# Designing a nanobody against a SleB domain

The target is a cell wall hydrolase SleB domain-containing protein from Eubacteriales.

Target sequence: MHLLAHVVYGEARGEDYIGKVAVAAVVLNRVKSPHFPNTIKEVIYQPGAFTCVDDGQINLKPDHEAYLAAADAILGKDPTKGCLFYMNPRTATSRWMRKRISADNATVIGNHVFVP

Starting nanobody, numbered sequentially along the chain: QVQLQESGGGLVQPGGSLRLSCAASGSISSIIKMGWYRQAPGKQRELVAAIGIDDSTYYADSVKGRFTISRDNAKNTVYLQMNSLKPEDTAVYYCTANALLLDEPYWGQGTQVTVSS

All structures and changes in binding described here are computed, not measured.

## 1. K33L and L101V

The binder's Lys33, in CDR1, hydrogen-bonds to the target's Asn38 and to the backbone of Val31, Ser33, Phe36 and Pro37. Leu101, in CDR3, rests against target Ile74. With K33L and L101V, the starting design is predicted to remain by far the better binder. No reliable pose emerges. Leucine cannot make lysine's side-chain hydrogen bonds, although either mutation could contribute.

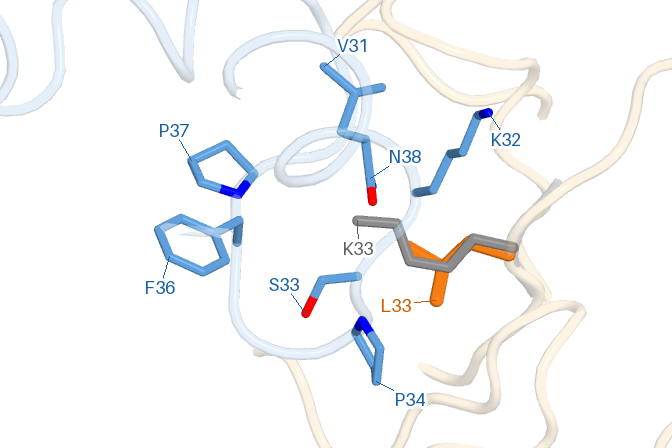
K33L, overlaid on the earlier pose near target Val31, Ser33 and Asn38, with the old side chain gray, the new one orange and the target blue. Each close-up shows one of several predicted models, with close polar atoms joined by dashes; the discussion ignores those that don't recur across predictions.

## 2. L100F and D103S

In CDR3, Leu100 packs against target Leu28, Val31 and Lys32, while Asp103 grazes target Thr39. The computed verdict on L100F with D103S is a severely impaired binder. Its placement is uncertain, perhaps because a rigid ring fits poorly where leucine sat, though the lost charge may also matter.

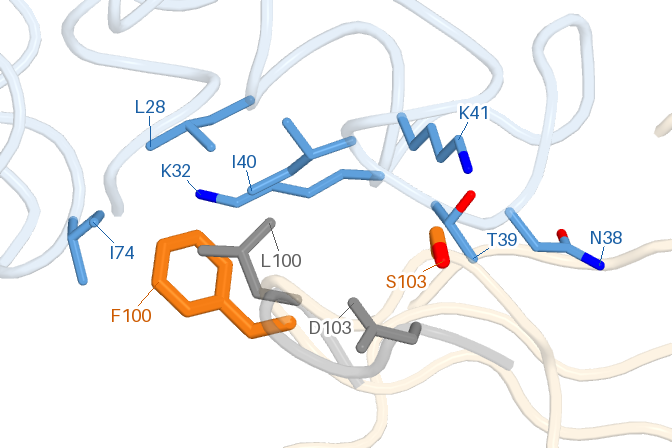
L100F and D103S, overlaid on the earlier pose near target Leu28, Lys32 and Thr39.

## 3. L102F

CDR3's Leu102 only brushes target Thr39. L102F shifts predicted binding very unfavorably and leaves no dependable pose. So marginal a contact does not explain the loss.

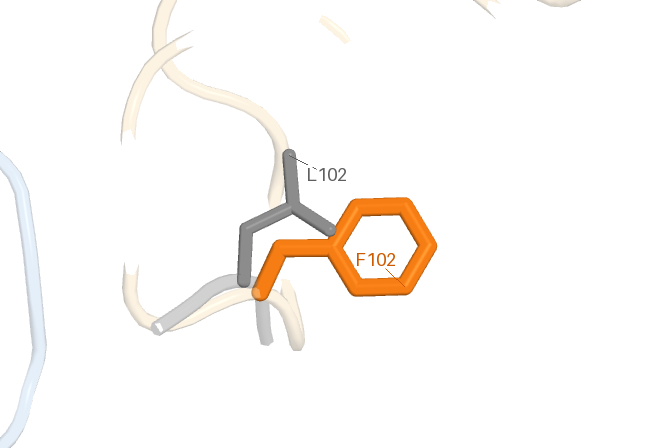
L102F, overlaid on the earlier pose, with no target residue close enough to draw.

## 4. N98T

Asn98, in CDR3, packs against target Asn38 and hydrogen-bonds to its backbone. With N98T, the design is predicted to outperform the starting nanobody, and it becomes the working design. Thr98 keeps the packing and bonds to the Asn38 side chain, which binder Pro105 now also touches. A compact, branched side chain bearing a hydroxyl probably fits this polar spot more snugly.

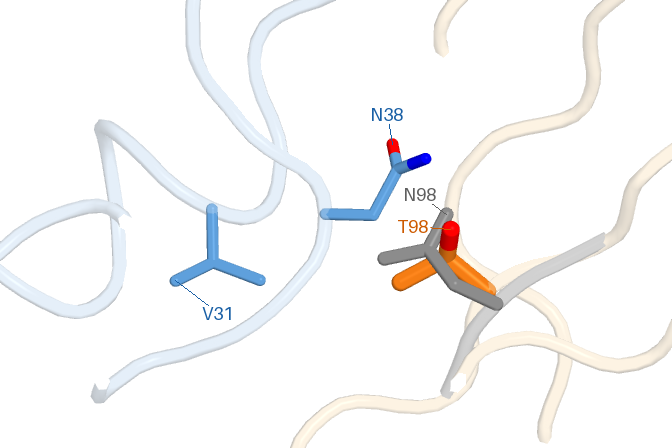
N98T beside target Val31 and Asn38.

## 5. K33I and E104N

K33I replaces the lysine bonded to the target loop, and E104N alters a CDR3 glutamate that skims target Thr39. The modelled verdict is a far weaker binder. No pose is secure, plausibly because isoleucine, like leucine, offers backbone carbonyls no hydrogen bond. E104N's share is unknown.

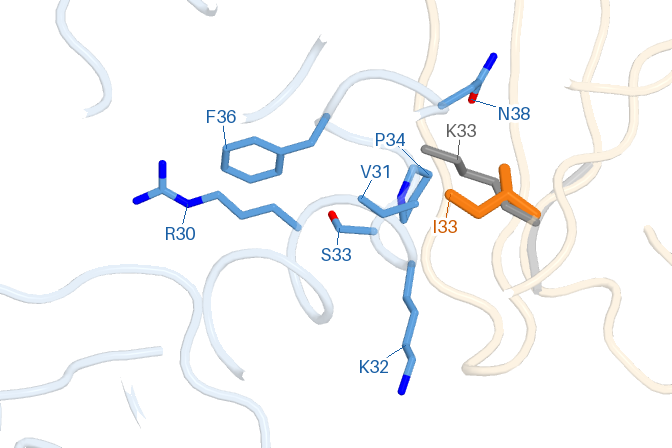
K33I, overlaid on the earlier pose near target Val31, Ser33, Phe36 and Asn38.

## 6. I28T and E104S

The binder's Ile28, in CDR1, has no steady target contact, and Glu104 lies at the edge of target Thr39. Together, I28T and E104S shift predicted binding favorably, and both join the working design. Neither residue gains a contact, but Thr98's hydrogen bond moves to the backbone of target Asn38. The contacts do not explain the gain or assign it to either mutation.

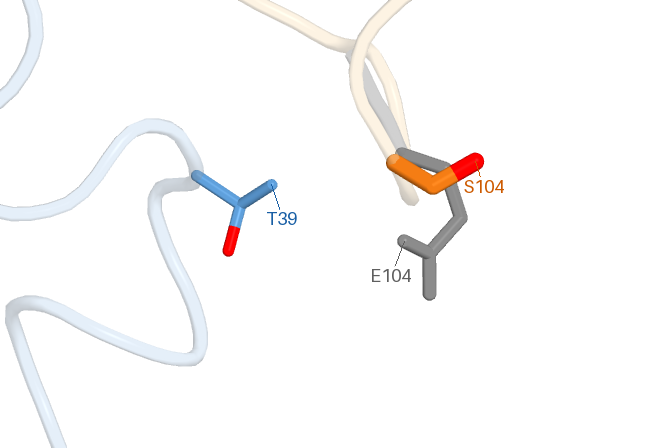
E104S beside target Thr39.

## 7. Y58R and T98G

Tyr58, in CDR2, lies against target Pro34 and His35, while Thr98 holds target Asn38. Against Y58R with T98G, the working design is expected to bind far better. The variant has no convincing pose. Arginine gives up an aromatic face suited to those rings, and glycine removes the side chain beside Asn38, so either could be costly.

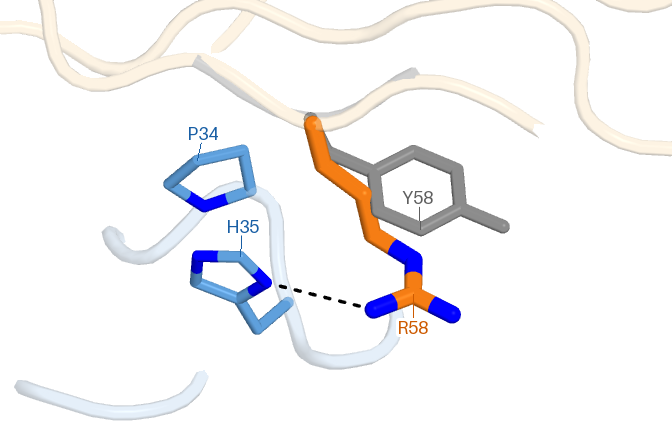
Y58R beside target Pro34 and His35.

## 8. G52F and S56F

In CDR2, Gly52 lightly touches target Lys32 and Pro34, and Ser56 packs against Pro34. G52F with S56F is predicted to give a badly impaired binder. It cannot be placed with confidence, which suggests that the added rings crowd the target loop.

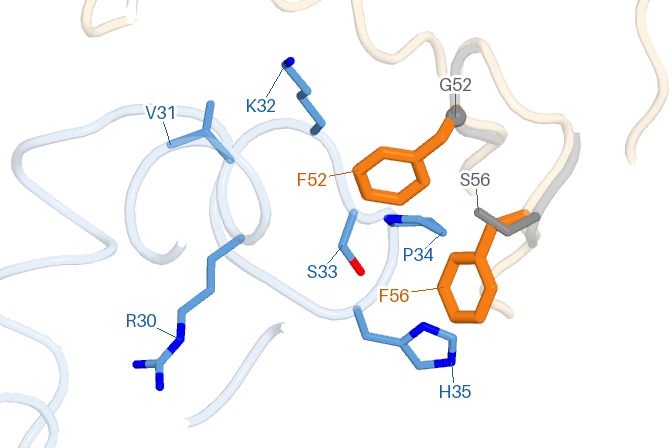
G52F and S56F, overlaid on the earlier pose near target Lys32, Pro34 and His35.

## 9. S56N and L100E

Binder Ser56 adjoins target Pro34, and Leu100 covers target Leu28, Val31 and Lys32. Placed in the working design, S56N and L100E sharply lower predicted binding. The pose is unresolved. Glutamate could pair with Lys32, but putting a charge against leucine and valine is probably costly, and asparagine may also crowd Pro34.

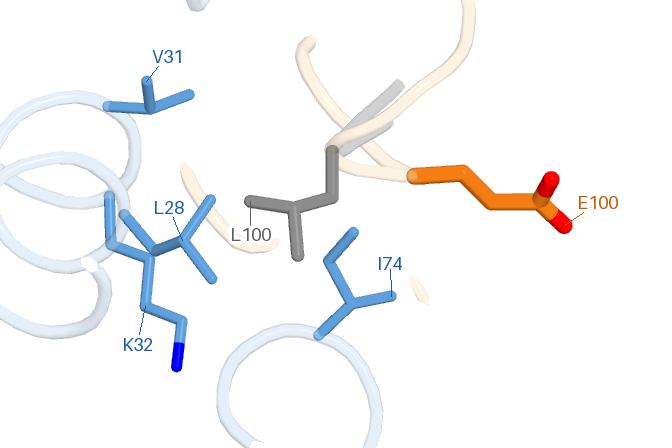
L100E near target Leu28, Val31, Lys32 and Ile74.

## 10. I32V and T98N

The binder's Ile32, in CDR1, packs against target Val31 and Lys32, and Thr98 engages target Asn38. With I32V and T98N, the working design remains the better predicted binder. Val32 reaches only Lys32, which binder Lys33 now also touches, while Asn98 keeps threonine's contacts. The reversion is the likelier cause, since N98T helped on its own.

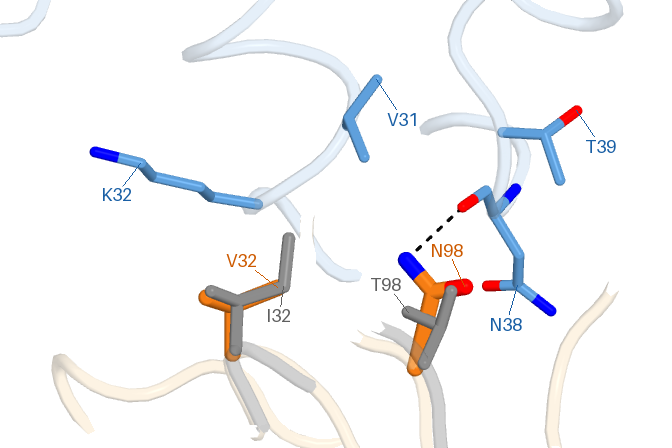
T98N and I32V near target Val31, Lys32, Asn38 and Thr39.

## 11. P105L

Pro105, in CDR3, is now only in glancing contact with target Asn38. The computed verdict on P105L is a much poorer binder. Leu105 does pack against Asn38, and binder Lys33 touches target Pro34, but Thr98's bond switches to the Asn38 side chain and Leu100 loses target Lys32. Proline's rigidity may hold CDR3 in shape, which would matter more than extra packing.

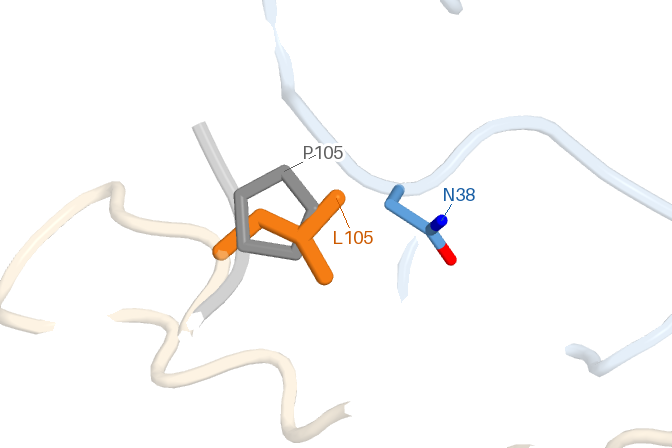
P105L beside target Asn38.

## 12. I32V and I53N

I32V again shortens the side chain against target Val31 and Lys32, while I53N changes a CDR2 residue with no lasting target contact. The pair improves predicted binding and enters the working design. Val32 touches only Lys32, and Asn53 stays clear of the target. Thr98's bond moves to the side chain of target Asn38, and Leu100 loses target Leu28. These contacts do not account for the gain, and neither mutation is tested alone.

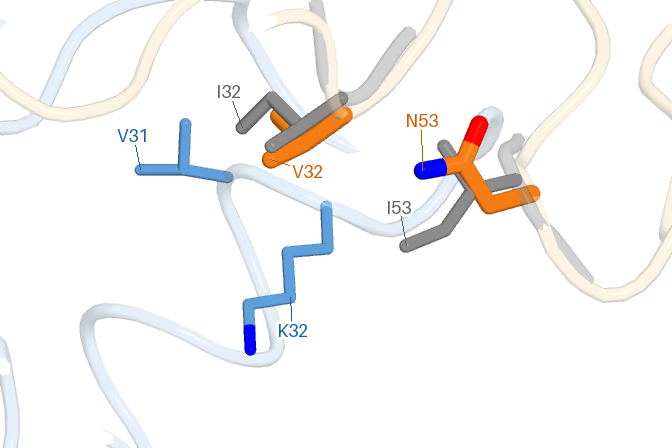
I32V and I53N, with target Val31 and Lys32.

## 13. V32W and T98L

Binder Val32 rests on target Lys32, and Thr98 bonds to target Asn38. If V32W and T98L are made, the working design is predicted to stay far ahead. No trustworthy pose is found. Tryptophan may be too bulky, and leucine lacks the hydrogen-bonding group that both threonine and asparagine offer.

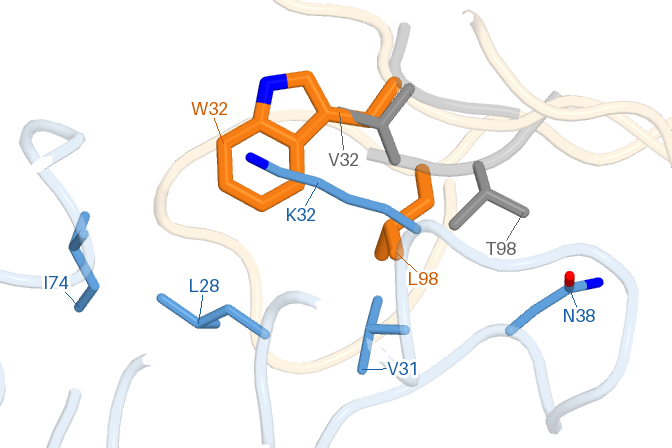
T98L and V32W near target Val31, Lys32 and Asn38.

## 14. K33N

Binder Lys33 still bonds to the target loop's backbone and to Asn38. K33N alone gives a drastically weaker binder in the prediction, with no settled pose. Polarity is apparently not enough. Like leucine and isoleucine, asparagine lacks the reach and the positive charge that suit a cluster of carbonyl oxygens.

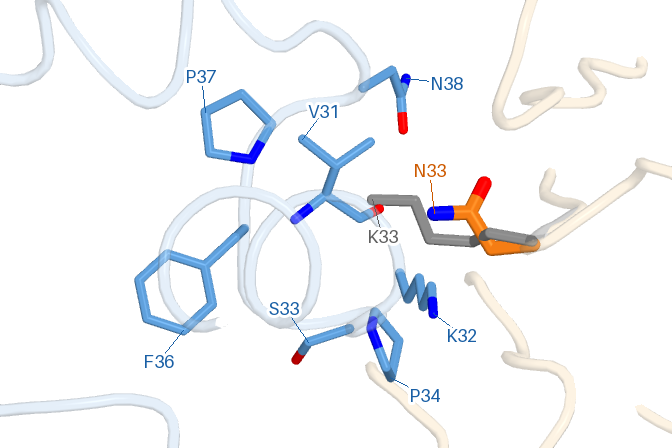
K33N, overlaid on the earlier pose near target Val31, Ser33, Phe36, Pro37 and Asn38.

## 15. I51S and G52K

In CDR2, Ile51 just reaches target Pro34, and Gly52 skirts target Lys32 and Pro34. I51S with G52K shifts expected binding strongly for the worse, and the pose becomes uncertain. Lysine, like phenylalanine earlier, may not fit in glycine's place, while serine could loosen the nanobody's own packing.

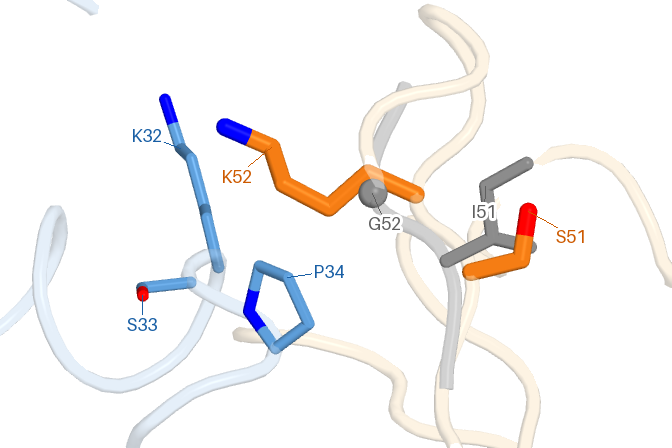
G52K and I51S near target Lys32, Ser33 and Pro34.

## 16. L101V

Binder Leu101 packs against target Ile74. With L101V alone, the working design is again the better predicted binder. Valine appears too short to stay on Ile74, and Leu100's renewed contact with target Leu28 does not compensate. The loss is milder than in design 1, which implicates K33L there.

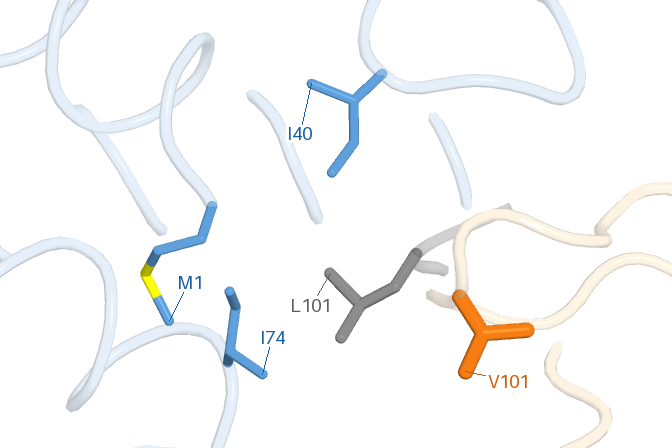
L101V near target Met1, Ile40 and Ile74.

## What the target asks of a binder

The best design is design 12. It carries I28T, I32V, I53N, N98T and E104S, and is predicted to bind far better than the starting nanobody, with a confidently modelled interface.

Final sequence: QVQLQESGGGLVQPGGSLRLSCAASGSTSSIVKMGWYRQAPGKQRELVAAIGNDDSTYYADSVKGRFTISRDNAKNTVYLQMNSLKPEDTAVYYCTATALLLDSPYWGQGTQVTVSS

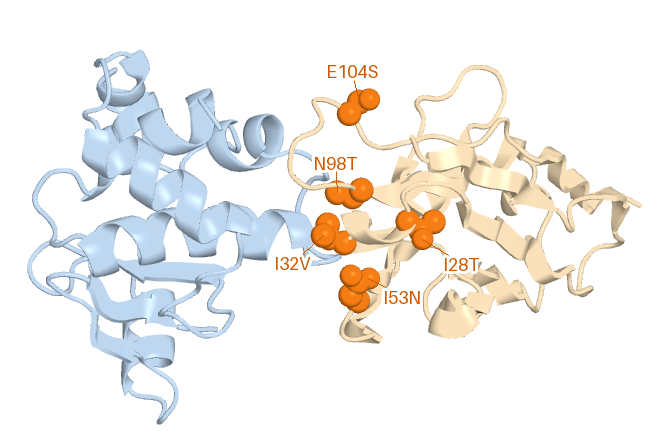
The final complex, with the target pale blue, the binder pale orange and the mutated side chains as orange spheres.

The predictions favor a binder built around Lys33, whose long, charged side chain bonds to the target backbone between Val31 and Pro37. Target Asn38 calls for hydrogen-bonding partners: Lys33, framework Tyr37 and position 98, where threonine is preferred to asparagine. Proline is favored nearby at binder position 105.

In CDR2, small residues (Ala50, Gly52, Ser56) and aromatic Tyr58 accommodate target Pro34, while the Thr57 backbone bonds to target His35. Aliphatic side chains meet the target's helices, with binder Val32 on Lys32, Leu100 on Val31 and Lys32, and Leu101 on Ile74.

The predictions argue against replacing Lys33 or Pro105, shortening Leu101, or putting phenylalanine at 102. With less certainty, because the mutations came in pairs, they also disfavor bulk at binder positions 32, 52 and 56, a ring or negative charge at 100, and the loss of Tyr58 or of the polar side chain at 98.